The target was DNA polymerase III subunit chi from Pseudomonadota, possibly a single domain of it.

Target sequence: MTAPIAFYHTLGDTPASLEGVLPALLEKALKGGNRVLLITPTPARQQRLDEWLWTYAEAAFLPHGKPEDPKATAQPVLIAHAEEDLARHLDNRIPLVLAGAESVLPAITGSNVPRVLYMFTASTADVERGRTLFKQLKGQGHAMSYHQQTATGWQQKA
Starting binder, 63 residues: VIELESADPSILKATAVIGYEGLAYLKVVYRDGRRKYGMADYDPKTETFTLLKDPSVRLRVLR

A model of the two together, with the target as the first chain:
């Protein structure tokens, strides 16, 4: 039994453009009753995303925290970085792995999670890495889906 | 979204939300552009939100 994996390919080609898409994706996941472990490549990206999710809109109160925060286990969105011990944070959470944190994927895909999300940009490096990774994971027996960002949302391509 | 009283003249705007399972969140915008935000403790008797990371930030519900 292998977890299904969904790839999300943004229209922007920078890490900042990917971060700009995250609030809407996370809001939709929370409306669906899901809890998320957002996995960033570095502590610096983790901190920037934590601040961004407080400030992307004046009226936005997307509930989130970091593992070291008070009441972290109660937060529906938990932001971690790739160098942390992620196993203790996977219970009842859908991992969302950002481009740059691919090193966590073997452990994440080998765990008992309901599904895995992987999000990457249109940069040449991200596209090449994503193409290789998609084939690799499909070859390992994971059910794969691929979602391309459009002007109005997301279109499933595979 | 709950608007909060601002007796501190350095504060431009403060808002809060009470979420599911009693989780509370607070945002404060200062006139100089500083911002403080995060999880808060809410006391319904005093209608006061206290920022967990900085308990000196304590604000009452407006009204």
């Amino acid at each position: 039994m292998t977890a299904p994996i969904a790839f999300y390919h943004t229209l922007g080609d920078t890490p900042a453009s990917l971060e700009g898409v995250l609030p809407a994706l996370l809001e939709k996941a929370l409306k669906g009753g899901n809890r998320v472990l957002l996995i960033t490549p570095t502590p610096a990206r983790q901190q920037r995303l934590d601040e961004w999710l407080w400030t992307y809109a004046e009226a936005a109160f997307l509930p989130h925290g970091k593992p070291e925060d008070p009441k972290a286990t109660a937060q529906p969105v938990l932001i971690a970085h790739a160098e942390e011990d992620l196993a203790r944070h996977l219970d009842n959470r859908i991992p969302l792995v950002l481009a740059g944190a691919e090193s966590v994927l073997p452990a994440i895909t080998g765990s008992n999670v309901p599904r895995v999300l992987y999000m990457f940009t249109a940069s040449t490096a991200d596209v090449e890495r994503g193409r290789t990774l998609f084939k690799q994971l499909k070859g390992q027996g994971h059910a794969m889906s691929y979602h391309q960002q459009t002007a109005t949302g997301w279109q499933q391509k595979a | 979204v709950i608007e909060l009283e601002s007796a501190d003249p350095s504060i431009l705007k403060a808002t809060a939300v009470i979420g599911y399972e009693g989780l509370a969140y607070l945002k404060v915008v200062y006139r100089d552009g500083r911002r403080k935000y995060g999880m808060a403790d809410y006391d319904p008797k005093t209608e006061t939100f206290t920022l967990l990371k900085d308990p000196s930030v304590r604000l009452r519900v407006l009204r």

Every structure, contact and change in binding described here came from computation; nothing was measured at the bench.

The first mutant carried two substitutions in the binder, I18F and Y37N, with the starting design as the template. I18, on strand 2, had no steady contact with the target. Y37, on strand 4, lay against W54 and T55 of a target helix. The double mutant is predicted to bind more tightly than the template. F18 still touched nothing on the target, while N37 kept W54 and gave up T55, which the binder's R35 then covered. K27 lost one hydrogen bond, to the backbone of target A57. Perhaps the smaller N37 left T55 open to R35, but the two substitutions were never separated. Both were carried forward.

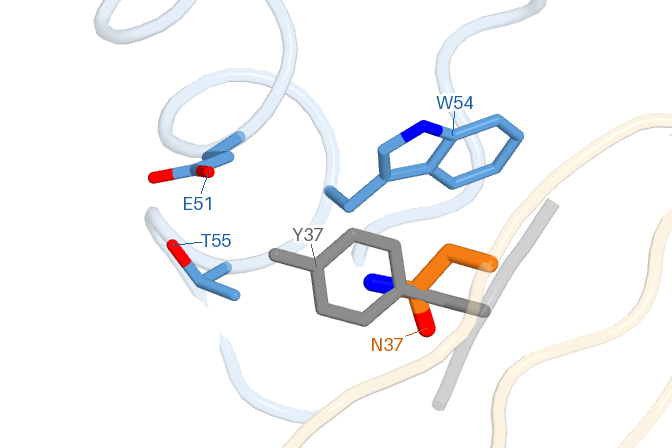
Close-up of Y37N, with the old side chain in gray, the new one in orange and target residues E51, W54 and T55 in blue. Here and below, any dashes link polar atoms that lie close in one sampled model; some don't hold up in repeat predictions, and the text doesn't count them.

Position 37 was changed again, this time alone: N37V. In the template, N37 packed against target W54. Predicted affinity fell steeply, and the model gave no dependable placement of the mutant on the target, so its contacts could not be read. Valine is close to asparagine in size but has no polar group, whereas the tyrosine and asparagine held here earlier both have one. That loss of polarity may be what hurt. The template kept N37.

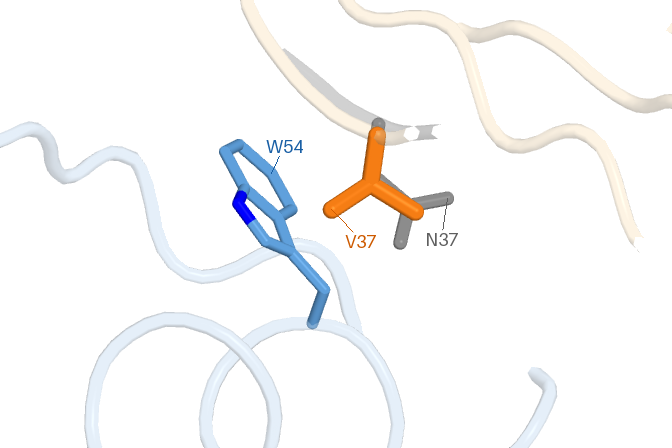
Close-up of N37V beside target residue W54.

Next came A16L, on strand 2 of the binder. A16 was a small residue that only grazed F61, in a target loop. The mutant is predicted to bind more weakly than the template. L16 made no lasting contact with the target, so the added greasy surface gained nothing there. Its bulk may have been poorly tolerated at this spot, though the contacts do not show how. A16 stayed.

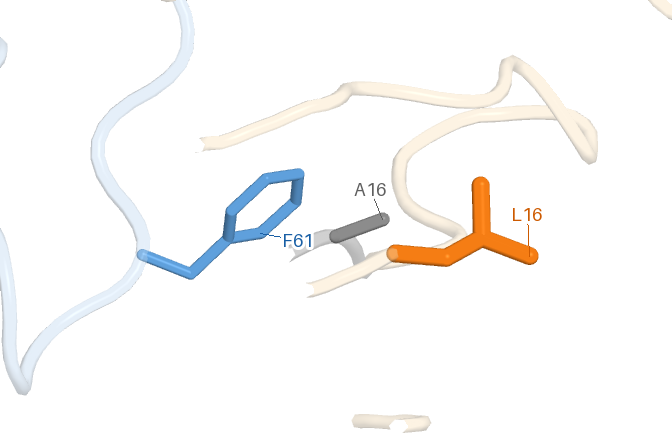
Close-up of A16L, with target residue F61 drawn.

The same alanine was then replaced by a smaller, polar residue, A16T. The starting point was unchanged: A16 brushed target F61 and no more. T16 is also expected to make a weaker binder, and it too had no steady contact with the target. Leucine and threonine differ in polarity, but both are larger than alanine, so size is the simplest explanation that covers the two results. The template again kept A16.

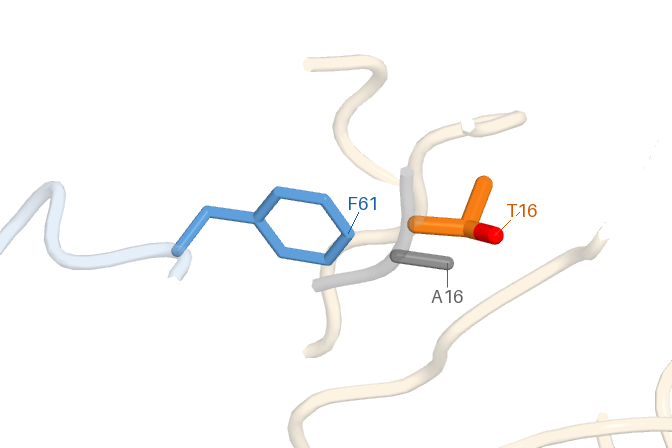
Close-up of A16T, with target residue F61 drawn.

A double mutant followed, Y20M with K27L. Y20, at the end of strand 2, packed on target prolines P63 and P76. K27, on strand 3, reached the target backbone at W54, E58 and A60 with side-chain hydrogen bonds and also lay against W54 and F61. The pair is computed to be highly unfavorable, and no reliable complex was obtained. Leucine cannot make the hydrogen bonds that lysine made, which may account for much of the loss, but Y20M changed at the same time and its share is unknown. Neither substitution was kept.

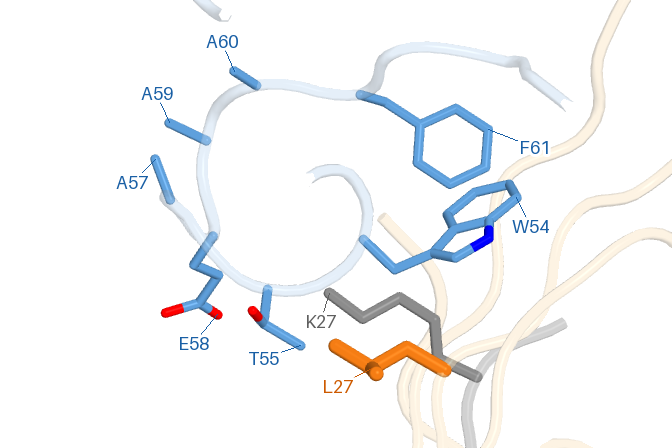
Close-up of K27L, with target residues W54, T55, A57, E58, A59, A60 and F61 drawn.

M39L exchanged one greasy side chain for another on strand 4. M39 packed against K71 and Q75 of the target. Predicted affinity was essentially unchanged. L39 held on to K71 but no longer reached Q75. The two side chains are alike in size and character, which probably explains why so little moved. With no gain to carry forward, the template kept M39.

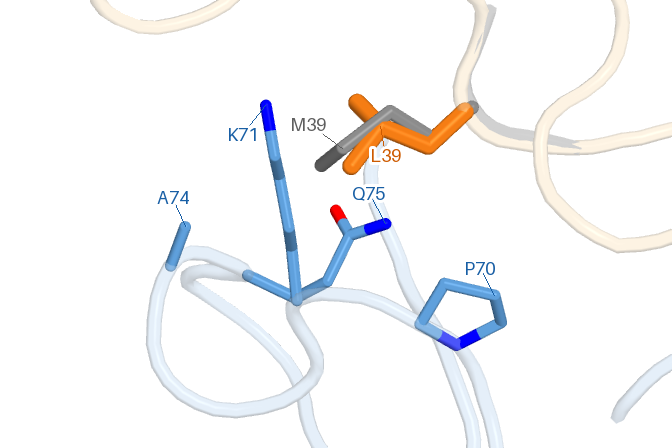
Close-up of M39L, with target residues P70, K71, A74 and Q75 drawn.

In the following mutant, G19W put the largest natural side chain where there had been none. G19, on strand 2, had no steady contact with the target. The substitution is expected to help. W19 packed on target P63 and P76, the same two prolines that its neighbor Y20 had covered, and Y20 let go of both. Broad aromatic rings commonly pack well on prolines, so W19 may simply have covered this patch better than Y20 did. G19W joined the template.

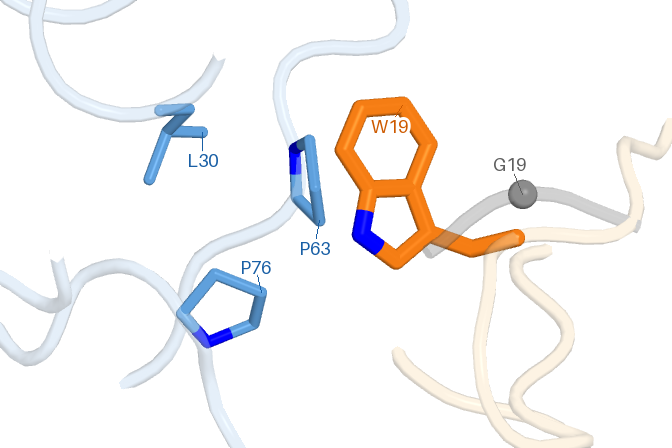
Close-up of G19W, with target residues L30, P63 and P76 drawn.

V17R changed another strand 2 residue. V17 was a modest greasy contact for target F61, a ring that the binder's V1, T15 and K27 also touched. The mutant is predicted to bind far more tightly than the template. R17 still packed on F61, and W19 now joined it there, while V1, T15 and K27 all lost their contact with that ring. A long, positively charged side chain can lie favorably against an aromatic ring, a likely reason for part of the gain. R17 was carried forward.

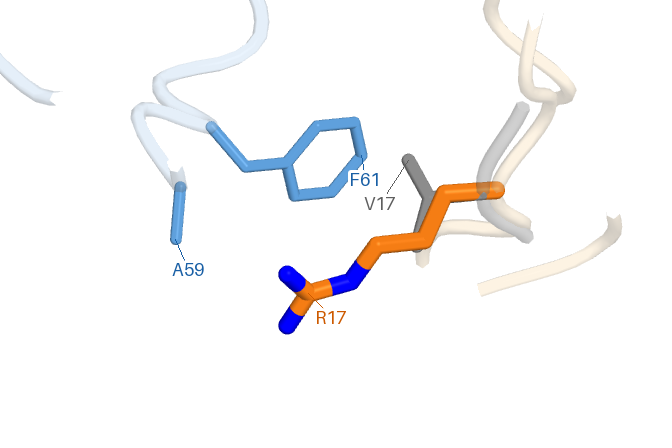
Close-up of V17R, with target residues A59 and F61 drawn.

V29Y tested a larger, aromatic residue near the end of strand 3, where V29 had no steady contact with the target. The predicted binding of this mutant was about the same as the template's. Y29 only skimmed E58 of the target, and K27 picked up a hydrogen bond to the backbone of that same residue. Such a faint new touch probably added little. V29 stayed in the template.

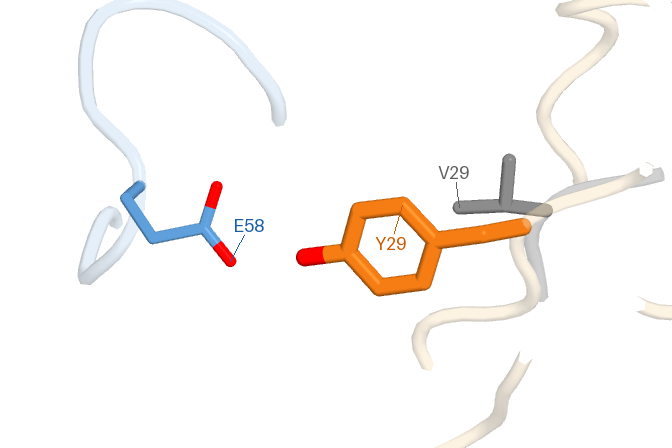
Close-up of V29Y, with target residue E58 drawn.

Three substitutions were then made together: K13A, L23D and N37V. K13, on strand 2, came only lightly near target E58. L23, on strand 3, packed on A74 of a target helix, and N37 packed on W54. Computed binding was far weaker than the template's. A13 touched nothing, D23 formed a salt bridge with target K71, and V37 still lay against W54. K27, though not itself altered, lost its packing on W54 and its hydrogen bonds to the backbone of W54 and A60. Losing those anchors may have outweighed the new salt bridge. N37V had also fared badly alone, but the shares of the three cannot be told apart here, and none was kept.

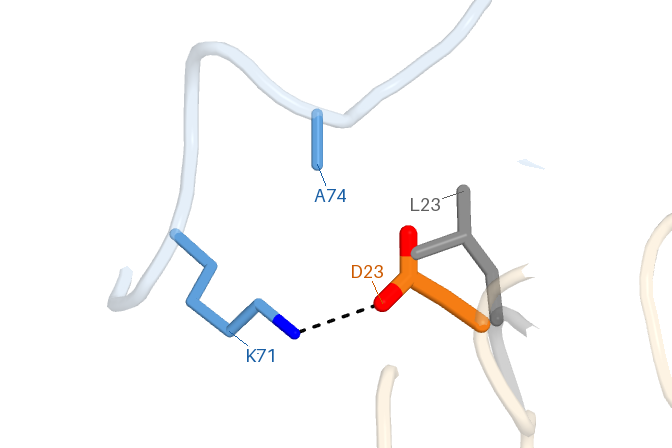
Close-up of L23D, with target residues K71 and A74 drawn.

Another triple mutant combined R17F, L23I and R35A. In the template, R17 packed on target F61, L23 on A74, and R35, on strand 4, on T55. The combination is computed to be strongly unfavorable, and the model found no placement that could be trusted. Two positive charges were removed from the binder, which may have mattered beside a target rich in acidic residues. Nothing isolates any one of the three, and the template went on without them.

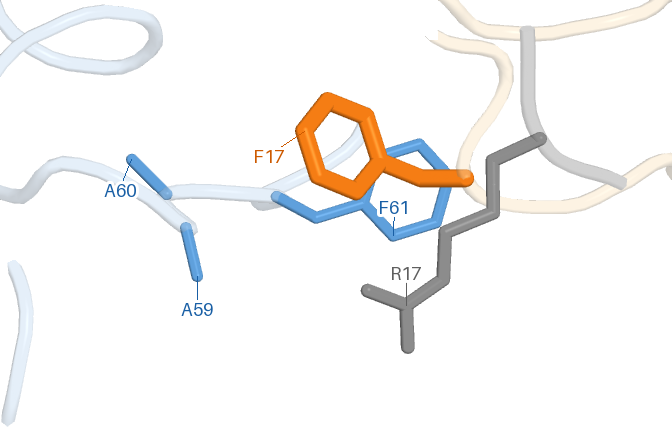
Close-up of R17F, the mutant laid onto the earlier design's pose, with target residues A59, A60 and F61 drawn.

The next three substitutions were E3R, L26V and K53R. E3, on strand 1, and L26, on strand 3, had no steady contact with the target. K53, in a loop, hovered near D50, D69 and P70 without a firm hold on any of them. Predicted affinity rose. R53 now formed salt bridges with both D50 and D69, and the binder's D41 formed one with target K71. R3 and V26 still touched nothing. Arginine's broad charged group can engage two acids at once, so K53R is a plausible contributor, though the gain belongs to the set. All three were carried forward.

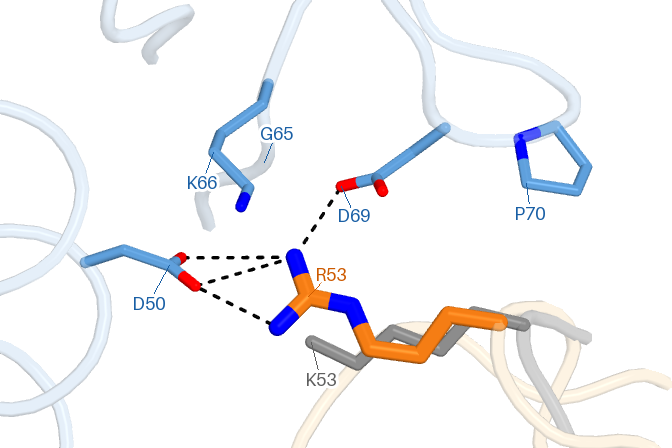
Close-up of K53R, with target residues D50, G65, K66, D69 and P70 drawn.

M39R returned to strand 4, where M39 packed on target K71 and Q75. This mutant is expected to be a weaker binder than the template. R39 still packed on K71 and made a hydrogen bond to its backbone, but it lost Q75, while R53 gained packing on D69. The new side chain also brought a positive charge close to the positive charge of K71, and that repulsion is a likely cost. M39 was retained.

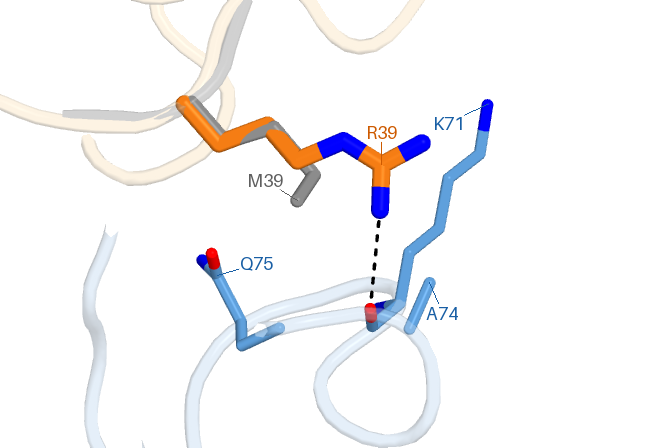
Close-up of M39R, with target residues K71, A74 and Q75 drawn.

K27I tested the strand 3 lysine by itself. In the template, K27 made hydrogen bonds to the backbone of target W54 and A60 and packed on W54. Predicted affinity dropped sharply, again with no dependable pose to inspect. Isoleucine is greasy and has no side-chain group that can hydrogen bond, so it could not have replaced what the lysine did. The template kept K27.

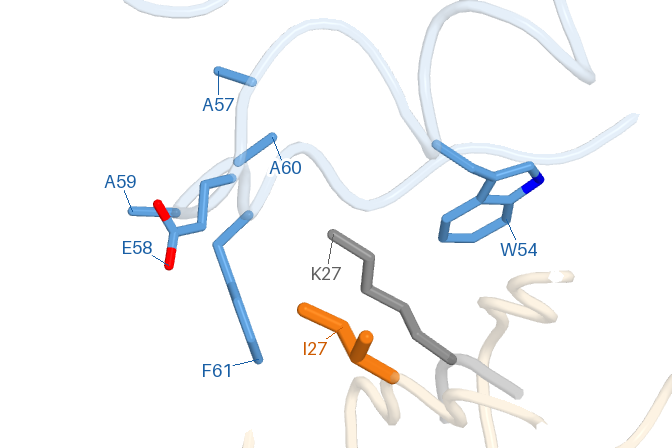
Close-up of K27I, with target residues W54, A57, E58, A59, A60 and F61 drawn.

Two arginines were next turned into lysines together, R17K and R53K. R17 packed on target F61, and R53 held salt bridges with D50 and D69. The double mutant is predicted to bind more weakly. K17 stayed on F61, but K53 was left barely in reach of D69 and P70. V1 and T15 returned to F61, L23 touched P76, and W19 came off F61. Positive charge was conserved at both sites, so the narrower charged group of lysine may be the weakness, most visibly at position 53. The two effects were not separated, and both arginines stayed.

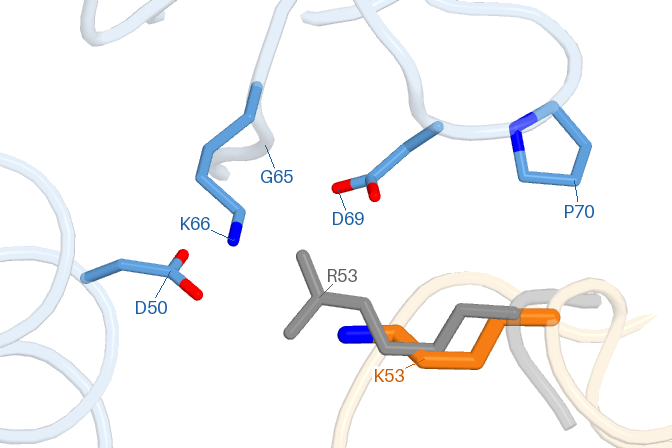
Close-up of R53K, with target residues D50, G65, K66, D69 and P70 drawn.

G38K placed a long, charged side chain on strand 4, where G38 only brushed target W54. The substitution is expected to hurt badly, and no trustworthy complex emerged. Glycine has no side chain, so a lysine in its place may have crowded the contact with W54, although without a pose this remains a guess. G38 was kept.

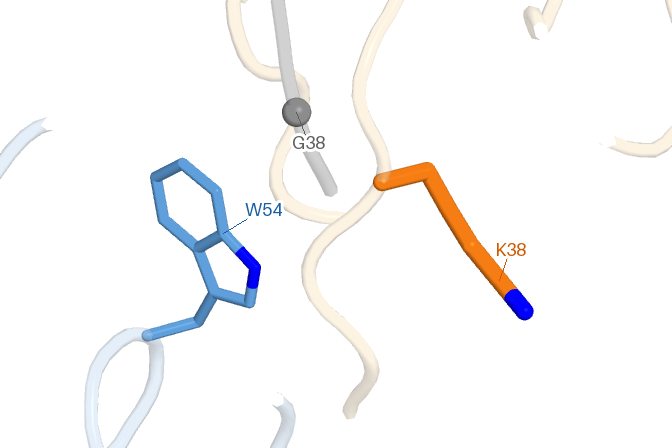
Close-up of G38K, with target residue W54 drawn.

The best design overall was therefore the template formed when E3R, L26V and K53R were added to I18F, Y37N, G19W and V17R. It is predicted to bind far more tightly than the starting design.

Final binder: VIRLESADPSILKATARFWYEGLAYVKVVYRDGRRKNGMADYDPKTETFTLLRDPSVRLRVLR

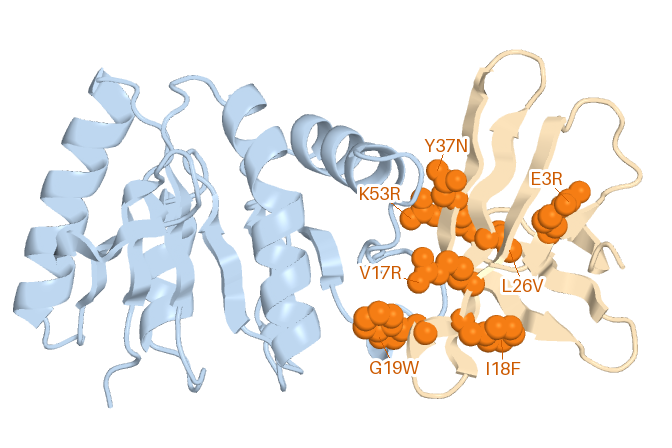
The whole final complex, with the target in pale blue, the binder in pale orange and the side chains that differ from the start shown as orange spheres.

The predictions favor a binder that treats this target as several small sites, each with its own chemistry. At the aromatic and proline patch of F61, P63 and P76, they favor a broad aromatic residue at position 19 and arginine at 17. Lysine at 17 kept the contact with F61 but was tried only alongside a change at 53, so its own cost is open, as is that of phenylalanine, tried only within a triple mutant. Position 16, beside this patch, is best left as small alanine, since both larger residues were predicted to weaken binding.

Around W54, the predictions favor lysine at 27, which both packs on the ring and hydrogen bonds to the target backbone. Isoleucine alone was very costly, and leucine fared no better in a pair. Position 37 seems to want a polar residue, and valine is one to avoid. Glycine at 38 should stay bare, as far as one lysine substitution can show. Y25, never varied, also packs on W54, F61 and P63, and is a sensible residue to keep.

At the acidic edge formed by D50 and D69, arginine at 53 is favored for its paired salt bridges, though it was only ever changed in company. Near K71 and Q75, position 39 suits an uncharged, greasy side chain: methionine and leucine were nearly equal, while arginine set like charge against like. An acid is better placed at 41, where D41 pairs with K71 in the final model. L23 packs on A74 and R35 on T55. Replacing either is a risk, but one not yet isolated, because both changed only in groups that did poorly.